Our target was the peptidase M56 domain-containing protein from Polaromonas.

The target sequence: MIISTKLIPRGFSAFCLWPFIFVRPEFRSDTALIEHELVHYREQAWITPVWVILYLVSRKFRLAAEVRAYTRQIEVGGVTREQAAHALMSYRLGISYGKAMQELA

The starting minibinder: EGLFKRRVRRFLEARRGSPTAIPAAIIAASLAYWVKQQGFISRREFRSTIDLVVRTLREEGAEPEIIRGVQSL

Every structure here, and every verdict on whether an edit helped binding, was computed rather than measured.

The first trial was P23Y, and the predicted outcome was a gain of affinity. Proline, in the binder's second helix, had only grazed the target's L7, whereas tyrosine settled against it. The larger ring probably covered more of that hydrophobic side chain. This variant became the parent sequence, the design on which further edits were built.

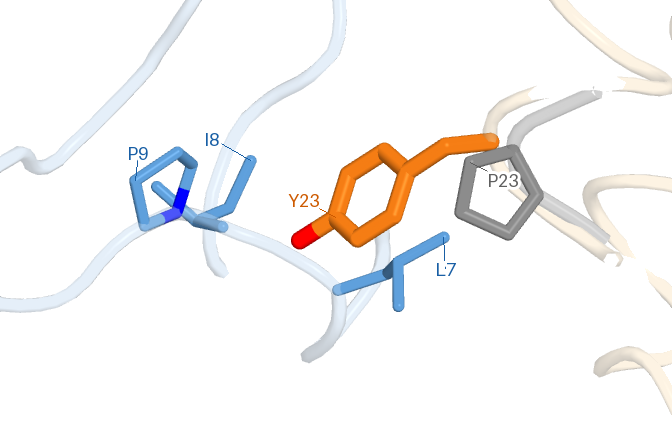
P23Y beside target L7, I8 and P9, with the old side chain in gray, the new one in orange and the target's residues in blue. Only one of the repeated predictions is pictured each time, with dashes for its possible hydrogen bonds; the description keeps to bonds found in a majority of the models.

Next came Y23V, which appeared in the predictions to impair binding. Valine still met the target's L7, so merely reaching that leucine was not enough. A short, branched side chain presumably offered less surface than the ring had. Tyrosine stayed.

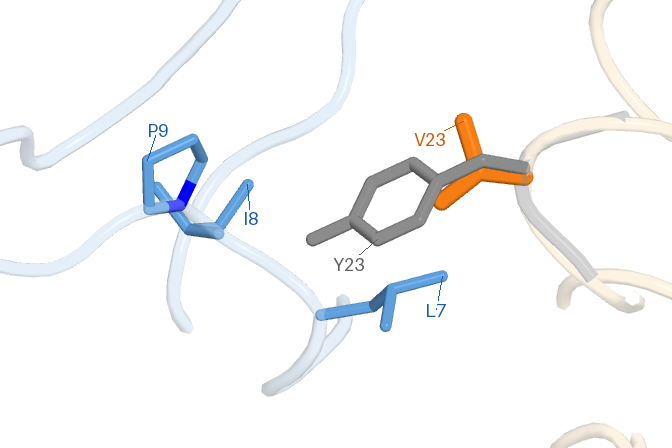
Y23V with target residues L7, I8 and P9.

The third trial paired V70A with L73M. Its modelled affinity, set against the parent sequence, came out behind. Position 70, in the binder's fourth helix, only skimmed target F20 with either residue. At the binder's tail, methionine kept leucine's contact with F20 and added target P19. These contacts did not explain the loss, and both edits were dropped.

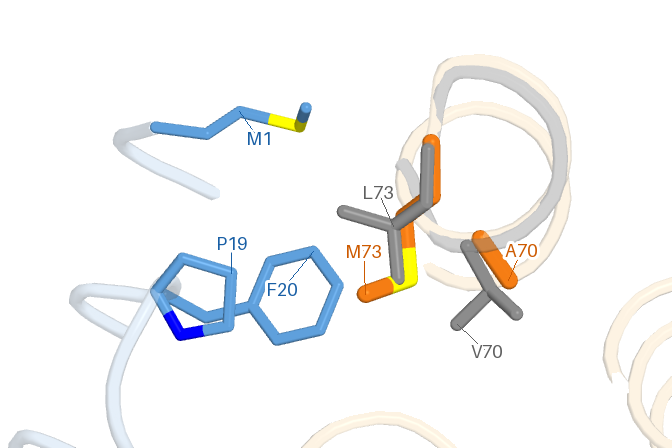
L73M and V70A near target M1, P19 and F20.

For Y33I with V70S, the predicted outcome was a large loss of affinity. In the parent sequence, Y33 on the second helix lay against target W18 and P19, while V70 brushed target F20. The variant could not be placed reliably on the target. Losing an aromatic partner for tryptophan and proline was a plausible cause, though the serine may also have contributed.

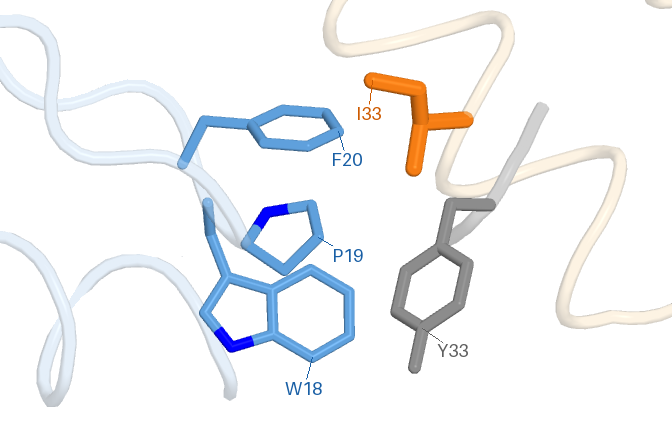
Y33I alongside target W18, P19 and F20.

Trial five combined I26L and F40R, which appeared to improve computed binding. On the second helix, leucine rested against target F22 as isoleucine had, while loop position 40 made no lasting contact before or after. Elsewhere, binder Y23, L31 and E65 picked up target F15, P49 and I3, respectively. That suggested a subtly better fit, though neither edit could be credited alone. Both entered the parent sequence.

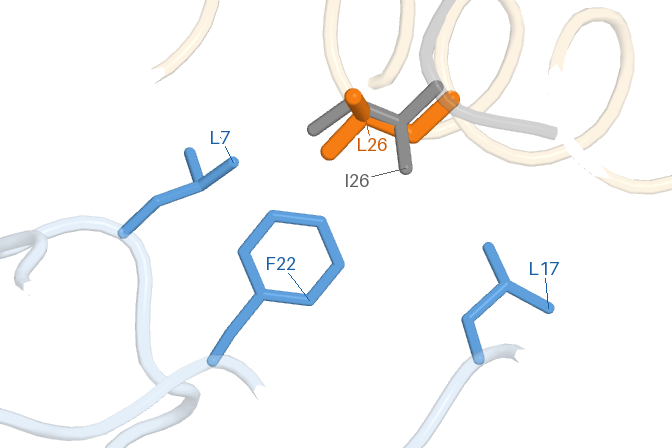
I26L among target residues L7, L17 and F22.

With Y23M and I66M, predicted affinity came out about even with the parent sequence. M23 kept target F15 but gave up tyrosine's packing against L7 and its hydrogen bond to that residue's backbone. On the fourth helix, M66 kept target T5 and also lost L7. A new salt bridge between binder E65 and target R28 may have compensated. The parent sequence stood.

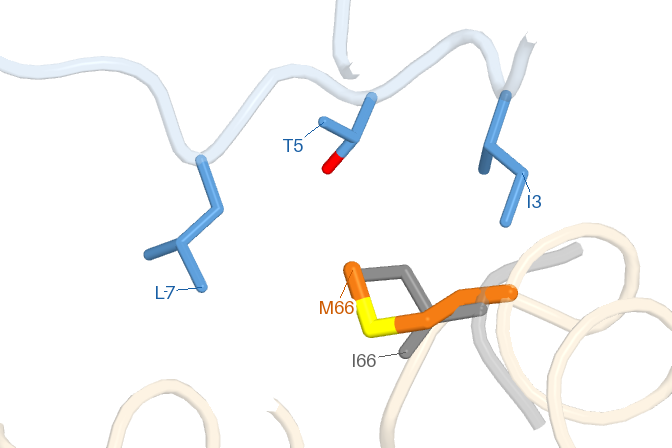
I66M next to target I3, T5 and L7.

Trial seven was L26W, and the prediction was a steep loss of affinity. Leucine had sat against target F22, but with tryptophan no dependable binding arrangement emerged. Since this edit came alone, we could pin the loss on it. Most likely the double ring was too bulky for the space.

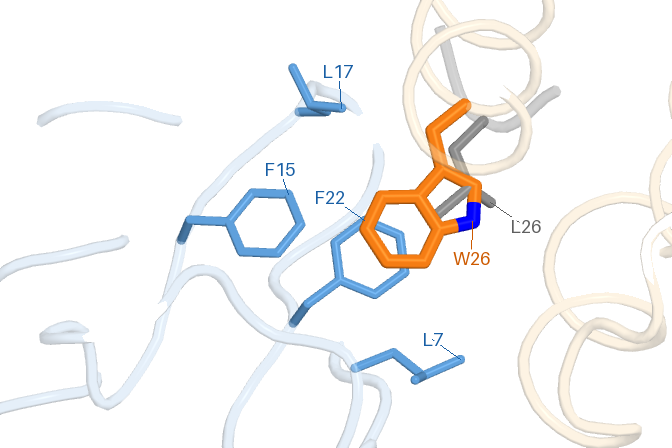
L26W with target L7, F15, L17 and F22.

Q37V and L73V together appeared to improve modelled binding. On the second helix, glutamine had hardly reached target W18, whereas valine made a nonpolar contact with it. At the tail, the smaller valine preserved leucine's contact with target F20, which binder A29 now met too. Compact hydrophobic groups seemed to suit these aromatic residues, although the two contributions were not separated. Both edits were carried forward.

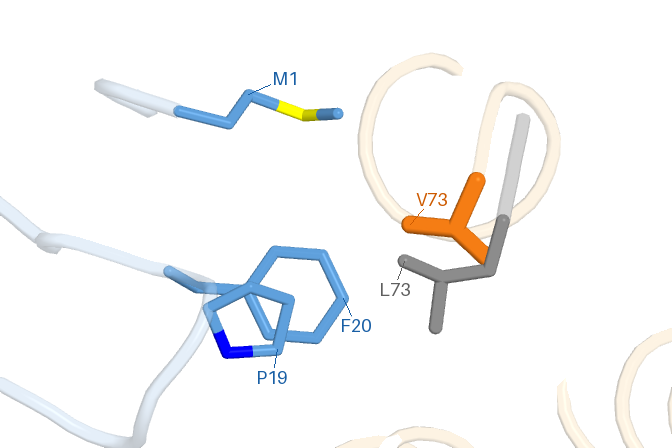
L73V beside target M1, P19 and F20.

Trial nine brought I27A and V35L, and the variant's computed affinity came out ahead of the parent sequence. Both sat in the second helix. Position 27 stayed at the fringe of target L17, position 35 had no consistent contact either way, and binder A29 lost its contact with target F20. The contacts left this gain unexplained. The pair joined the parent sequence.

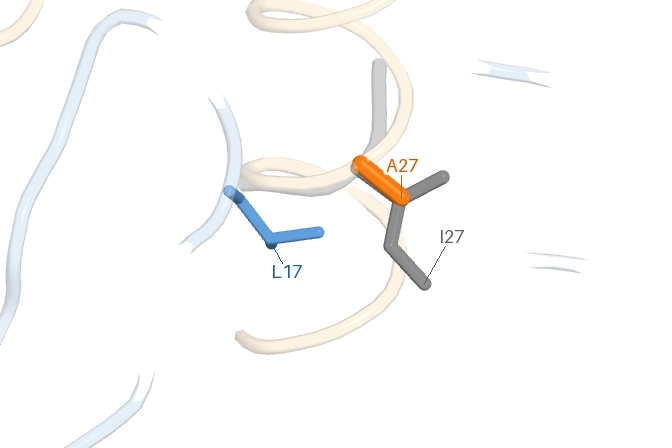
I27A and the target's L17.

For Y23I with S30N, the predicted outcome was a large drop in affinity. Binder Y23 had covered target L7 and F15. S30, on the same helix, had nestled against target L17 and hydrogen-bonded to the backbone of W18. The variant gave no trustworthy complex, so we could only suspect the missing ring, crowding by the larger asparagine, or both.

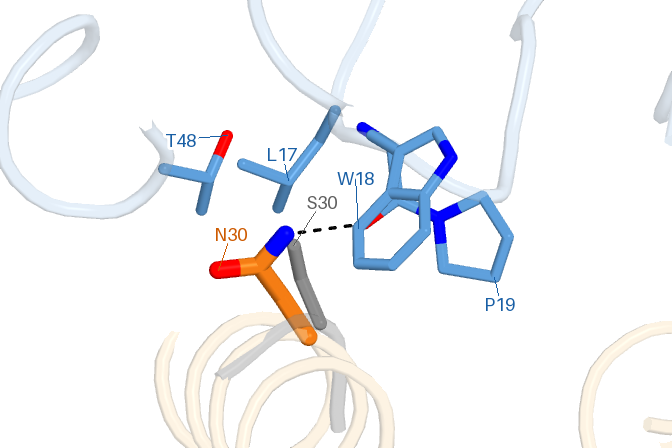
S30N amid target L17, W18, P19 and T48.

F4L with S30A appeared to impair predicted binding severely. Position 4, in the binder's first helix, had no regular contact with the target in either form. Alanine at 30 still touched target L17 but, lacking a hydroxyl, lost the hydrogen bond to the W18 backbone. That bond was the likelier explanation, since covering a backbone polar group without giving it a partner is costly. An effect of F4L on the binder's fold remained possible.

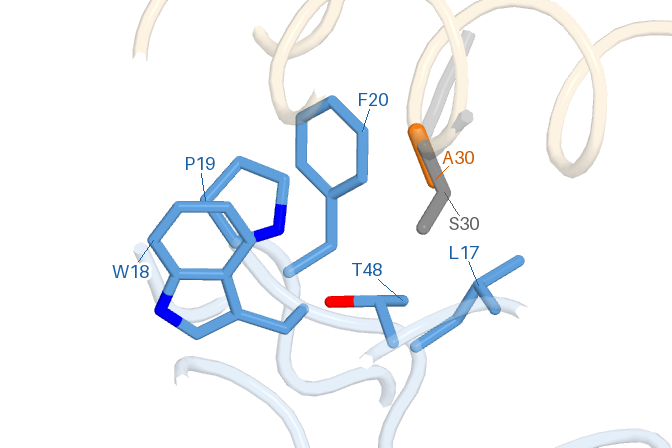
S30A with target L17, W18, P19, F20 and T48.

Then came L26I and S30G, whose modelled affinity fell far behind that of the parent sequence. Binder L26 had contacted target F22, and S30 had engaged target L17 and W18, but the variant's placement was too uncertain to read new contacts. Glycine has no hydroxyl and tends to loosen helices. It was a natural suspect, though the return to isoleucine may have added to the damage.

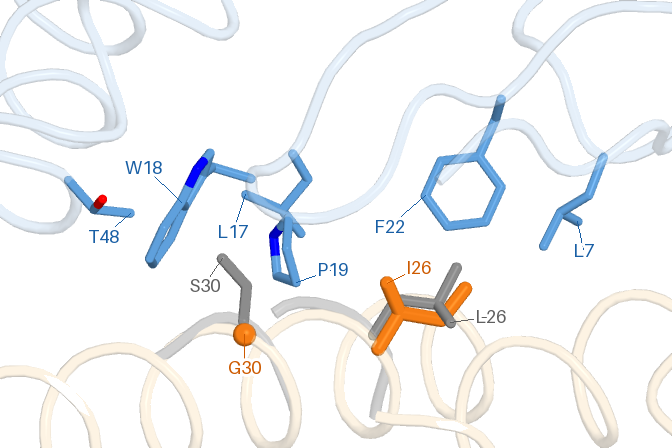
S30G and L26I near target L7, L17, W18 and F22.

Trial thirteen paired Y23R with E65S, and the predicted outcome was a heavy loss of affinity. Arginine only grazed target L7 and gave up F15. On the fourth helix, serine hydrogen-bonded to the backbone of target S4, where glutamate had merely skirted I3 and S4, and binder A29 regained target F20. Those additions apparently could not make up for a charged side chain at a hydrophobic patch, though E65S may have carried its own cost.

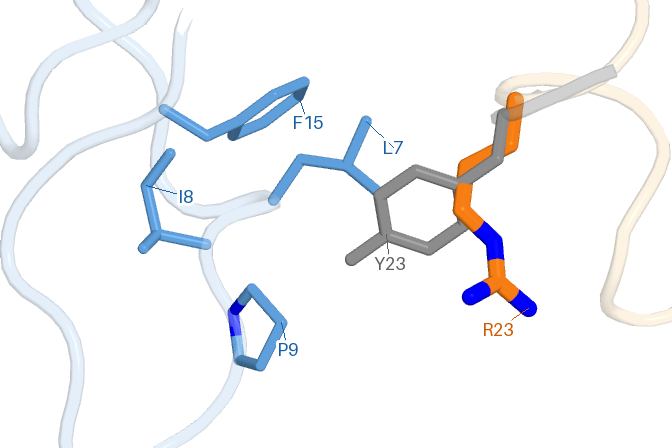
Y23R alongside target L7, I8, P9 and F15.

L26M with E65L appeared to weaken computed binding. Methionine kept the contact with target F22, and leucine at 65 remained as marginal to target I3 and S4 as glutamate had been. The differences lay elsewhere: binder A29 gained target F20, but binder V70 lost it, and binder I66 lost target L7. Either edit might have shifted how the fourth helix sat.

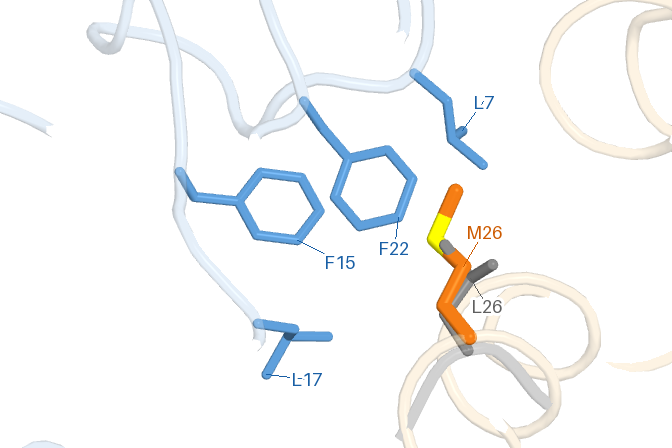
L26M among target L7, F15, L17 and F22.

For Y33L with I66K, predicted affinity came out far below that of the parent sequence. Binder Y33 had leaned on target W18 and P19, and I66 on target T5 and L7. No convincing bound structure was found for the variant. One edit removed an aromatic ring and the other brought a charge toward a leucine, so either could have been responsible.

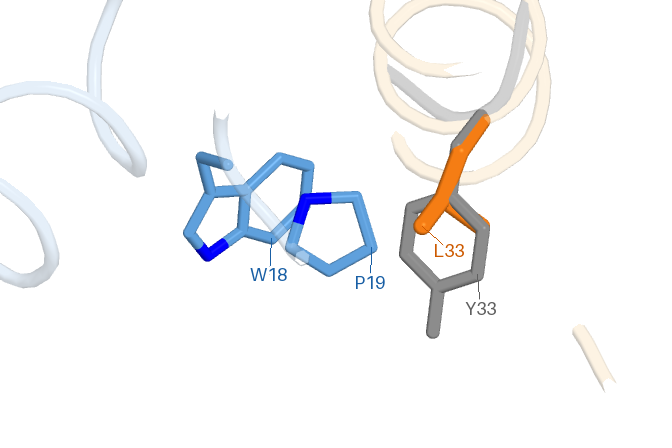
Y33L with target W18 and P19, the variant overlaid on the pose of the parent sequence.

Trial sixteen was L31M with E65P, and the predicted outcome was a loss of affinity. On the second helix, methionine met target P49 just as leucine had, and position 65 still only brushed target I3 and S4. The contacts offered no explanation, although proline's rigid backbone may have disturbed the fourth helix.

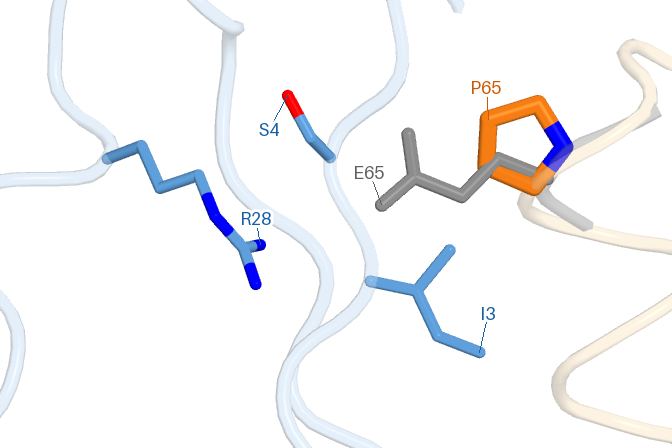
E65P near target I3, S4 and R28.

I22A and Y33E appeared to impair modelled binding greatly. Alanine, on the second helix, still reached target L7, and glutamate still reached target W18 and P19. However, binder W34 lost its hydrogen bond to the backbone of target A45, and binder V70 lost target F20. A carboxylate was probably a poor substitute for a ring on that surface, and the smaller alanine may have cost something too.

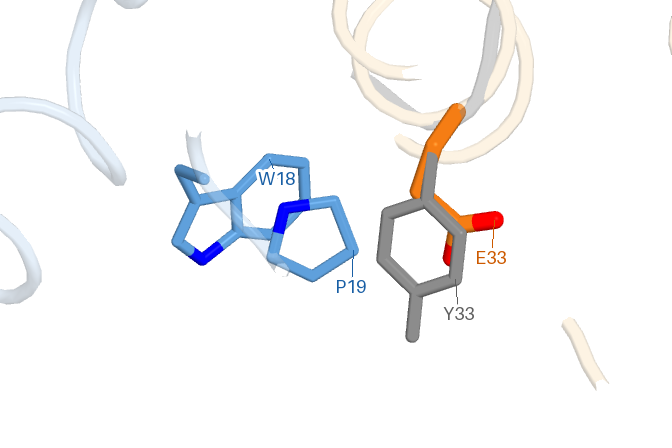
Y33E beside target W18 and P19.

With E65L and V73N, computed affinity trailed the parent sequence by a wide margin. Position 65 stayed at the edge of target I3 and S4, and asparagine retained the contact with target F20, but binder Y33 traded target W18 for F20. A polar amide probably suited that phenylalanine less well than valine had, although E65L was never tested alone.

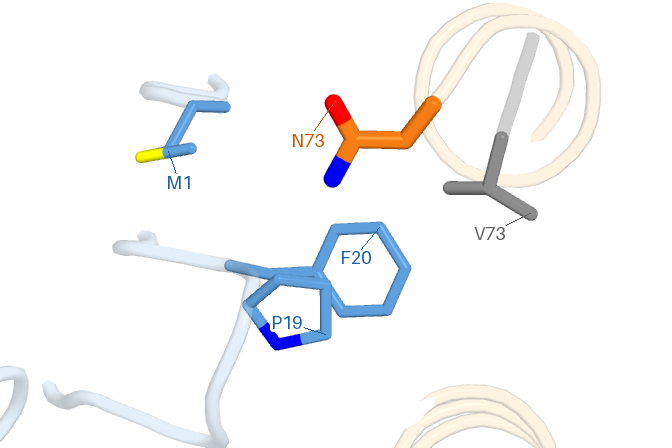
V73N with target M1, P19 and F20.

For Y23P with Y33Q, the predicted outcome was a large loss of affinity. Proline gave up target L7 and F15 and found no stable replacement. Glutamine still met target W18 and P19, yet binder V37 lost W18 and binder W34 lost its bond to the backbone of target A45. Binder A29 did gain target F20. Removing both tyrosine rings plausibly loosened the second helix at two points.

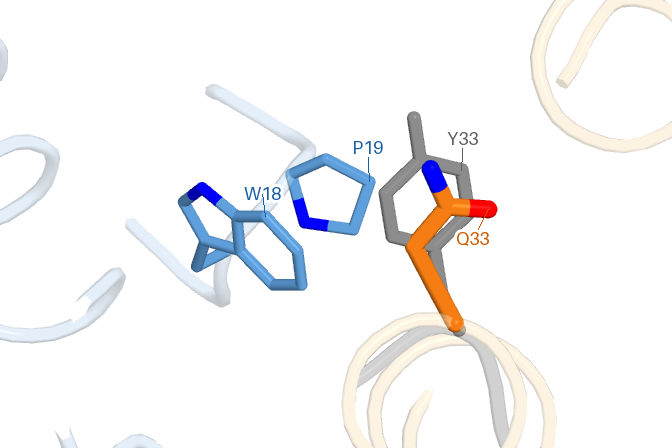
Y33Q next to target W18 and P19.

So the best design overall was the one from trial nine, carrying P23Y, I26L, I27A, V35L, Q37V, F40R and L73V. It was predicted to bind far better than the starting design, and its interface was modelled with confidence.

Its sequence: EGLFKRRVRRFLEARRGSPTAIYAALAAASLAYWLKVQGRISRREFRSTIDLVVRTLREEGAEPEIIRGVQSV

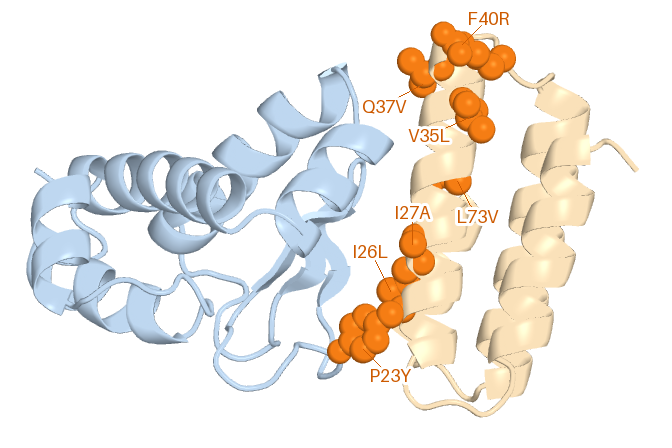
The whole final complex, with the target in pale blue, the binder in pale orange and side chains that differ from the start as orange spheres.

What, then, did this target want? The predictions favored a largely hydrophobic face on the binder's second helix, with a few well-placed hydrogen bonds. Position 23 did best with a large, uncharged side chain against target L7 and F15: tyrosine beat proline and valine, and methionine held even in one paired trial. Leucine was favored at 26, against target F22. Serine at 30 bonded to the backbone of target W18, and tyrosine at 33 covered W18 and P19. Every variant that replaced S30 or Y33 fared far worse, although each carried a second edit.

Around that core, the favored design set binder I22 and I66 against target L7, L31 against target P49, V37 against target W18, and V70 and V73 against target F20. Binder W34 spanned target W18 and I47 through P49 and bonded to A45, while binder E63 hydrogen-bonded to target T5 and the K6 backbone. Neither W34 nor E63 was varied, so their importance went untested.

The predictions argued against tryptophan's bulk at binder position 26 and against giving up the hydroxyl at 30 or the ring at 33. More tentatively, they disfavored a positive charge at 23 or 66 and a polar side chain at 70 or 73.